Variants of a nanobody designed against the PhnF HTH domain

The target was the gntR-type HTH domain of PhnF, a probable transcriptional regulator from Escherichia coli.

Target sequence: PTRYQEIAAKLEQELRQHYRCGDYLPAEQQLAARFEVNRHTLRRAIDQLVEKGWVQRRQGVGVLVLMR

Starting nanobody, numbered sequentially along the chain: EVQLVESGGGVVQPGRSLRLSCAASGFTISDYFMHWVRQAPGKGLEWIGNILTSGFPFYNPSLKSLVTISRDDSTNTLYLQMNSLRAEDTAIYYCARNHGMYYDYDDDGPNFASWGKGTLVTVSS

All structures and outcomes described here were computed predictions, and none was tested experimentally.

1. Three mutations were made in CDR3 of the starting binder: M101->R, Y102->G and Y103->G. Predicted binding was about the same. R101 kept the backbone hydrogen bond to target V61 and added one to the backbone of target G60. The glycines gave up the packing of Y102 against target E28 and G62, and of Y103 against target G60. Gains and losses may have cancelled, and the starting design remained the baseline.

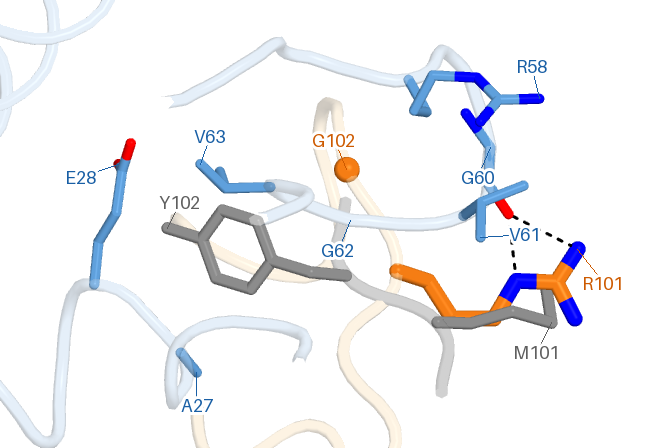
M101->R and Y102->G near target E28, G60, V61 and G62, with old side chains in gray, new ones in orange and target residues in blue. Here and below, any dashes link polar atoms that lie close in one sampled model; a bond that most other predictions lack is treated as absent in the text.

2. N50->R and F56->Y in CDR2, with F112->N in CDR3, rendered the binder less potent in the prediction. In the baseline, N50 had grazed target P26, F56 had rested against target H18, and F112 against target Q30. The mutant could not be placed reliably, so its contacts offered no explanation and no single mutation could be blamed.

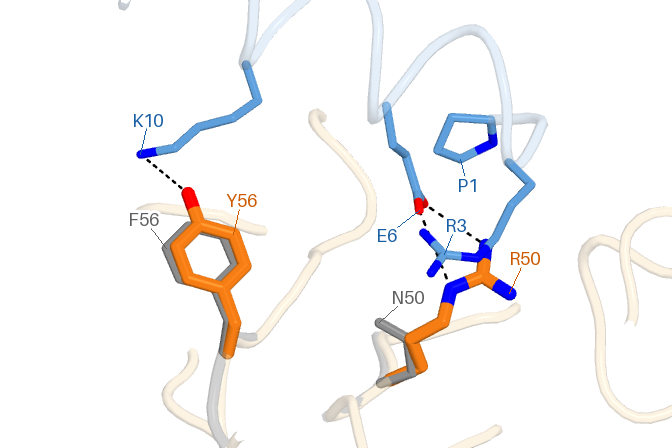
N50->R and F56->Y, with the old binder laid onto the new pose near target P1, R3, E6 and K10.

3. For Y103->G with Y105->E, both in CDR3, the predicted outcome was a loss of affinity. Y103 had packed against target G60, whereas Y105 had no consistent partner. The mutant's binding mode was uncertain. Removing both rings may have loosened the loop in this background.

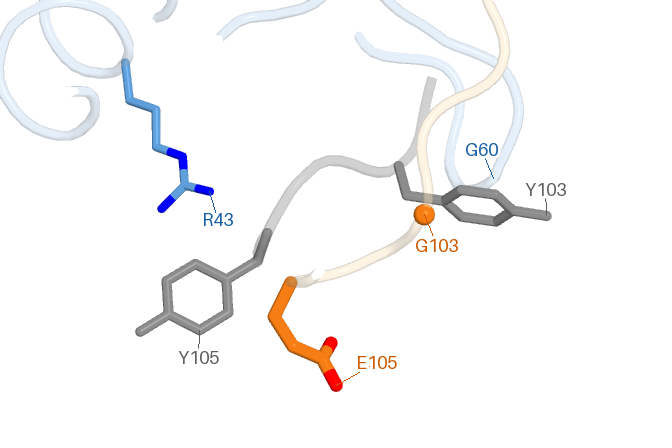
Y103->G and Y105->E, shown with target R43 and G60.

4. The mutations N98->Q and M101->R were made in CDR3, and predicted binding improved. N98 had only brushed target Y24, L25, P26 and Q30, but Q98 hydrogen-bonded to the backbone of target Y24 and L25. Its extra methylene plausibly brought the amide within reach of that loop. R101 retained the backbone bond to target V61 without methionine's packing on target G60. Neither mutation was tested alone, and both entered the baseline.

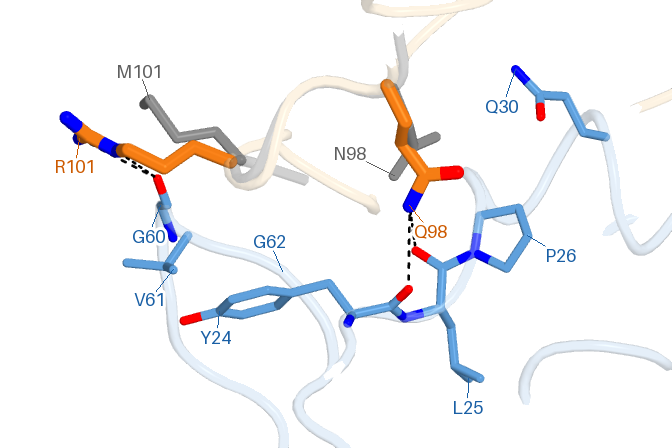
N98->Q and M101->R beside target Y24, L25, G60 and V61.

5. Y105->D in CDR3 left the binder's predicted potency about the same. In the new baseline, Y105 had packed against target R43 and hydrogen-bonded to target R57. D105 formed a salt bridge with target R43 and a backbone hydrogen bond to target R39, but sat near the like charge of target E28. That repulsion, and the loss of binder Q98's hydrogen bonds, may have offset the gains.

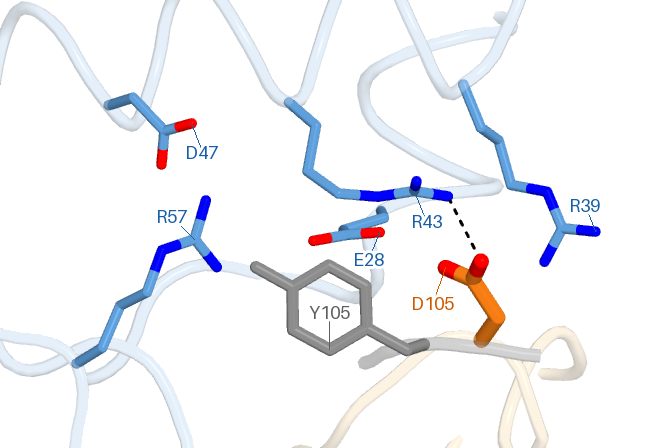
Y105->D among target E28, R39, R43 and R57.

6. For the CDR3 mutations G100->W, R101->Q and D104->K, the prediction was essentially no change in affinity. W100 packed against target Y24, which glycine had hardly reached, while Q101 lost the backbone bond to target V61. Position 104 had no stable contact with either charge, and binder Y103 gained a hydrogen bond to target R39. The baseline was kept.

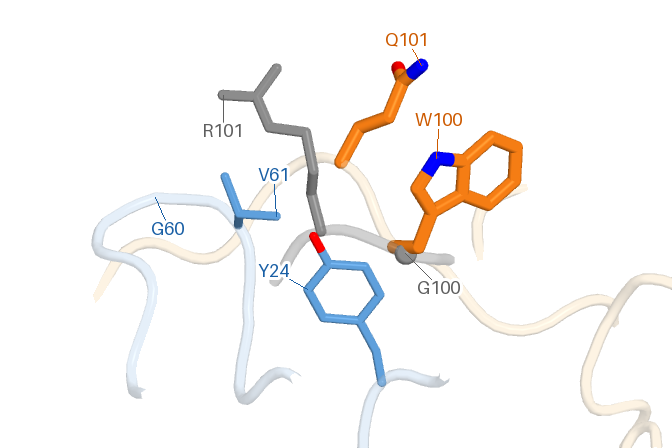
G100->W and R101->Q next to target Y24, G60 and V61.

7. The binder received F56->Y in CDR2, with Y103->G and Y105->E in CDR3. The result was a slight improvement in predicted binding. Y56 lay against target H18, as phenylalanine had. G103 gave up packing on target Q59, and E105 traded contacts with target R43 and R57 for a glancing one with target R39. These contacts did not explain the gain. The same CDR3 pair had been unfavorable in design 3, suggesting that its effect depended on the accompanying mutations. All three were carried forward.

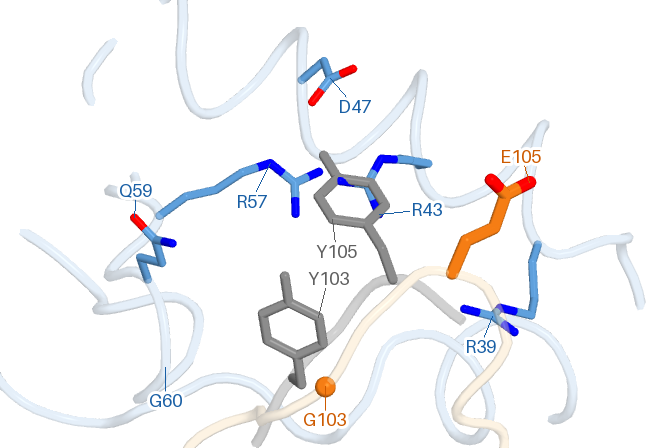
Y103->G and Y105->E, shown with target R39, R43, R57 and Q59.

8. Y102->G in CDR3 made the modelled binder neither clearly more nor less potent. The tyrosine's packing on target G60 gave way to backbone hydrogen bonds with target V61 and G62, and the backbones of binder D104 and D107 bonded to target R39. Main-chain contacts may have compensated for the missing ring. The baseline kept Y102.

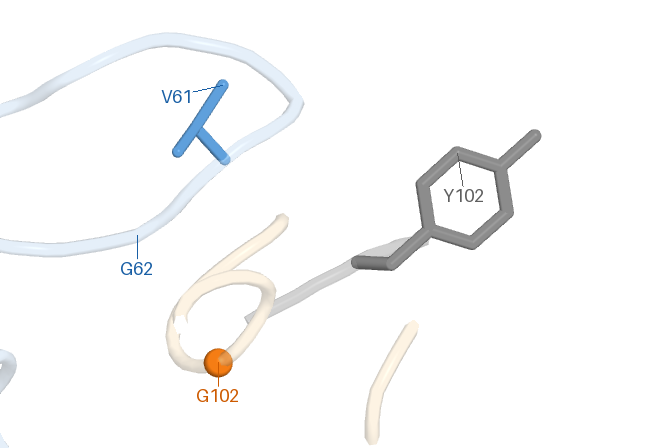
Y102->G near target V61 and G62, with the old binder laid onto the new pose.

9. For Y56->H in CDR2 with H99->W in CDR3, the predicted outcome was little change in affinity. H56 still packed against target H18, suggesting that several kinds of ring suited this spot. W99 skimmed target G60 and V61, whereas histidine had made no lasting contact. New CDR3 backbone bonds to target R39 and R43 came with losses that included binder D108's salt bridge to target R39. Neither mutation was retained.

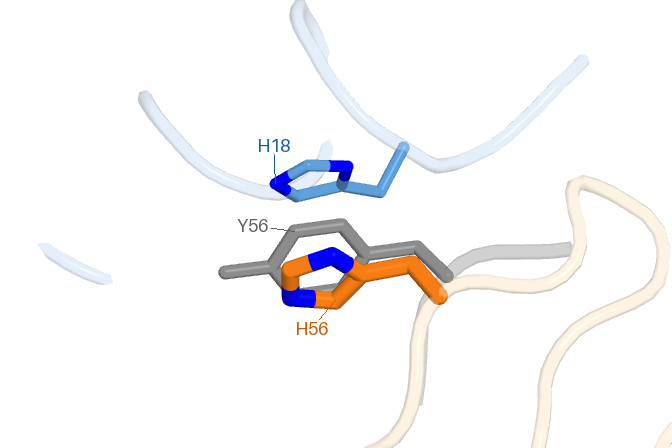
Y56->H beside target H18.

10. T53->Y was introduced in CDR2 along with E105->Q in CDR3, and predicted binding was about unchanged. Y53 preserved threonine's hydrogen bond to target D23, added one to target R20 and packed against both. Q105 lost a marginal contact with target R39. The binder shifted, bringing its R101 near the like charge of target R20 and breaking bonds to target H18, L25 and R39, which may have cancelled the gains. The baseline stood.

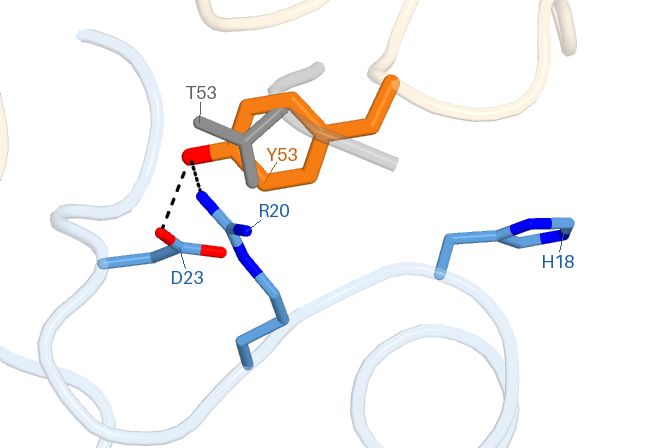
T53->Y with target H18, R20 and D23.

11. N111->V in CDR3 lowered the binder's predicted potency. N111 had packed against target A27, but valine found no regular partner. Despite some new contacts elsewhere, binder H35 lost its hydrogen bond to target Q30, and binder D108 its salt bridge to target R39. The branched, nonpolar side chain may have altered the shape of the loop.

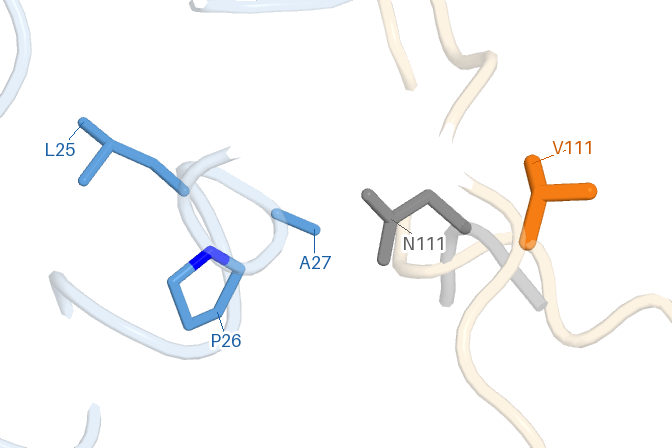
N111->V near target L25, P26 and A27.

12. For T53->Q in CDR2, a loss of affinity was predicted. Q53 kept the hydrogen bond to target D23 and added packing on target R20, but binder H35, S54 and Q98 lost hydrogen bonds to target Q30, H18 and Y24, respectively. Since tyrosine had been tolerated in design 10, these wider losses were a likelier cause than size alone.

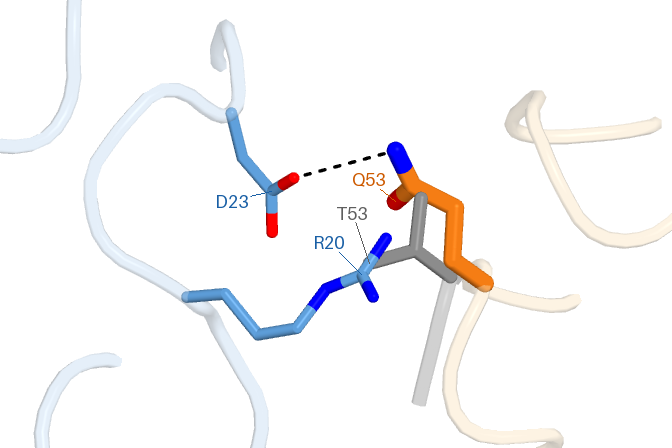
T53->Q beside target R20 and D23.

13. The mutation Y102->L was made in CDR3, with no appreciable change in predicted binding. The pose shifted, and where tyrosine had contacted target G60, leucine packed against target L64 and formed a backbone hydrogen bond with target G22. Binder P110 settled against target G60 and V61, perhaps making up for lost bonds to target Q29 and R39. The mutation was not kept.

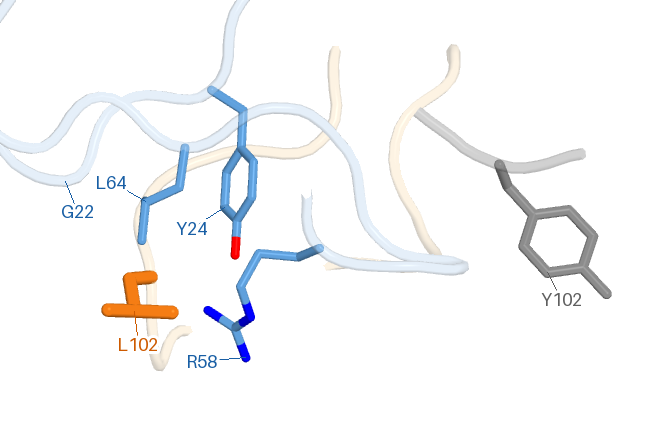
Y102->L, with the old binder laid onto the new pose near target G22, Y24, R58 and L64.

14. Q98->Y in CDR3 rendered the binder far less potent in the prediction. Glutamine had hydrogen-bonded to the backbone of target Y24 and L25, and no dependable pose emerged with tyrosine. A bulky, rigid ring probably did not fit a site that had accepted the amides of asparagine and glutamine.

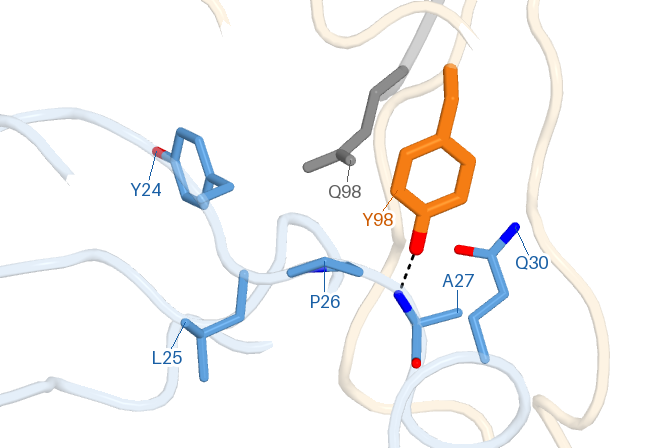
Q98->Y with target Y24, L25, P26, A27 and Q30.

15. For F58->L in CDR2, the predicted outcome was a large loss of affinity. F58 had packed against target E14 and R34, and the mutant's position on the target was unresolved. A flat aromatic ring can lie along such long charged side chains and stack with arginine, which leucine presumably could not reproduce.

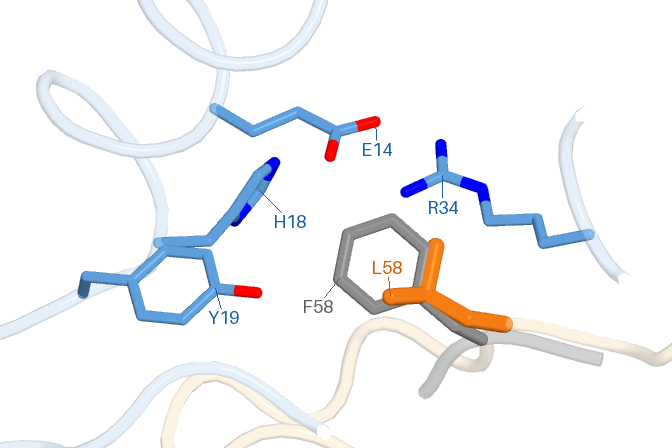
F58->L among target E14, H18, Y19 and R34.

16. F58->H in CDR2 was combined with Y102->R and E105->G in CDR3. Predicted binding stayed about the same. H58 kept the packing against target E14 and R34 and hydrogen-bonded to both, consistent with a need for a flat ring there. R102 lost the packing on target G60, while G105 exchanged a faint contact with target R39 for a backbone bond to target G60. Histidine's own contribution was not isolated, and the baseline was unchanged.

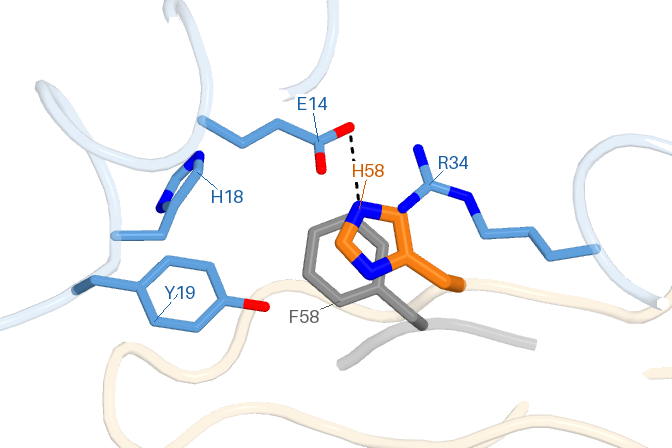
F58->H among target E14, H18, Y19 and R34.

17. P110->F in CDR3 rendered the binder far more potent in the prediction. Neither residue made a persistent target contact. Elsewhere, the backbones of binder Y102 and D107 gained hydrogen bonds to target V61 and R39, respectively, while binder D108 and G109 lost their bonds to target R39 and Q29. This exchange did not account for so large a gain, although replacing the constrained proline may have let CDR3 settle more favorably. The design became the baseline.

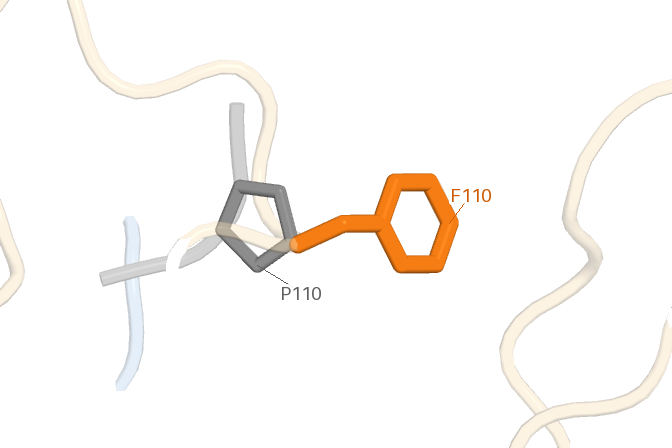
P110->F, with no target residue close enough to be drawn.

Design 17 was the best overall, carrying F56->Y, N98->Q, M101->R, Y103->G, Y105->E and P110->F. Its predicted binding was far better than that of the starting design, and its interface was modelled with moderate confidence.

Final sequence: EVQLVESGGGVVQPGRSLRLSCAASGFTISDYFMHWVRQAPGKGLEWIGNILTSGYPFYNPSLKSLVTISRDDSTNTLYLQMNSLRAEDTAIYYCARQHGRYGDEDDDGFNFASWGKGTLVTVSS

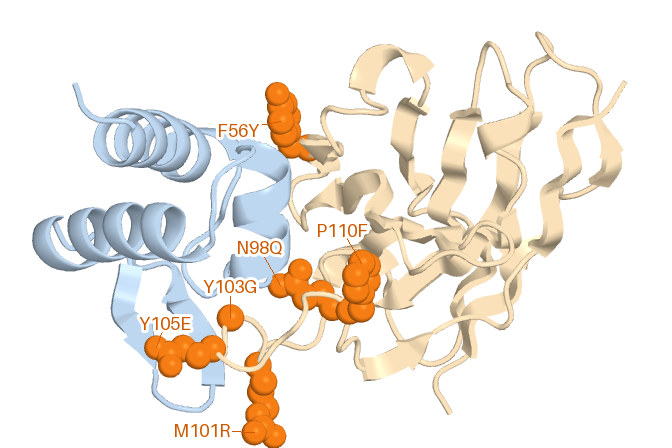
The final complex, with the target in pale blue, the binder in pale orange and side chains that differ from the start as orange spheres.

Overall, the predictions favored a binder that laid aromatic and nonpolar side chains against the target's helices and adjoining loops. Binder F33 covered target Y19, D23 and P26, binder L52 and Y56 met target H18, and framework residues W47 and P61 met target R34. Binder position 58, against target E14 and R34, appeared to need a flat ring, while position 56 accepted phenylalanine, tyrosine or histidine. Polar side chains complemented this packing: binder H35 bonded to target Q30, T53 to target D23, S54 to the backbone of target H18, and Q98 to the backbone of target Y24 and L25.

In CDR3, the predictions strongly favored phenylalanine over proline at position 110. Positions 100 to 105 tolerated varied side chains, depending on background, and often engaged target R39 or the G60 to G62 segment through backbone bonds. The substitutions to avoid were leucine at 58 and tyrosine at 98, followed by glutamine at 53, valine at 111 and the combination in design 2. Extra local contacts generally brought no predicted benefit when established hydrogen bonds were lost elsewhere.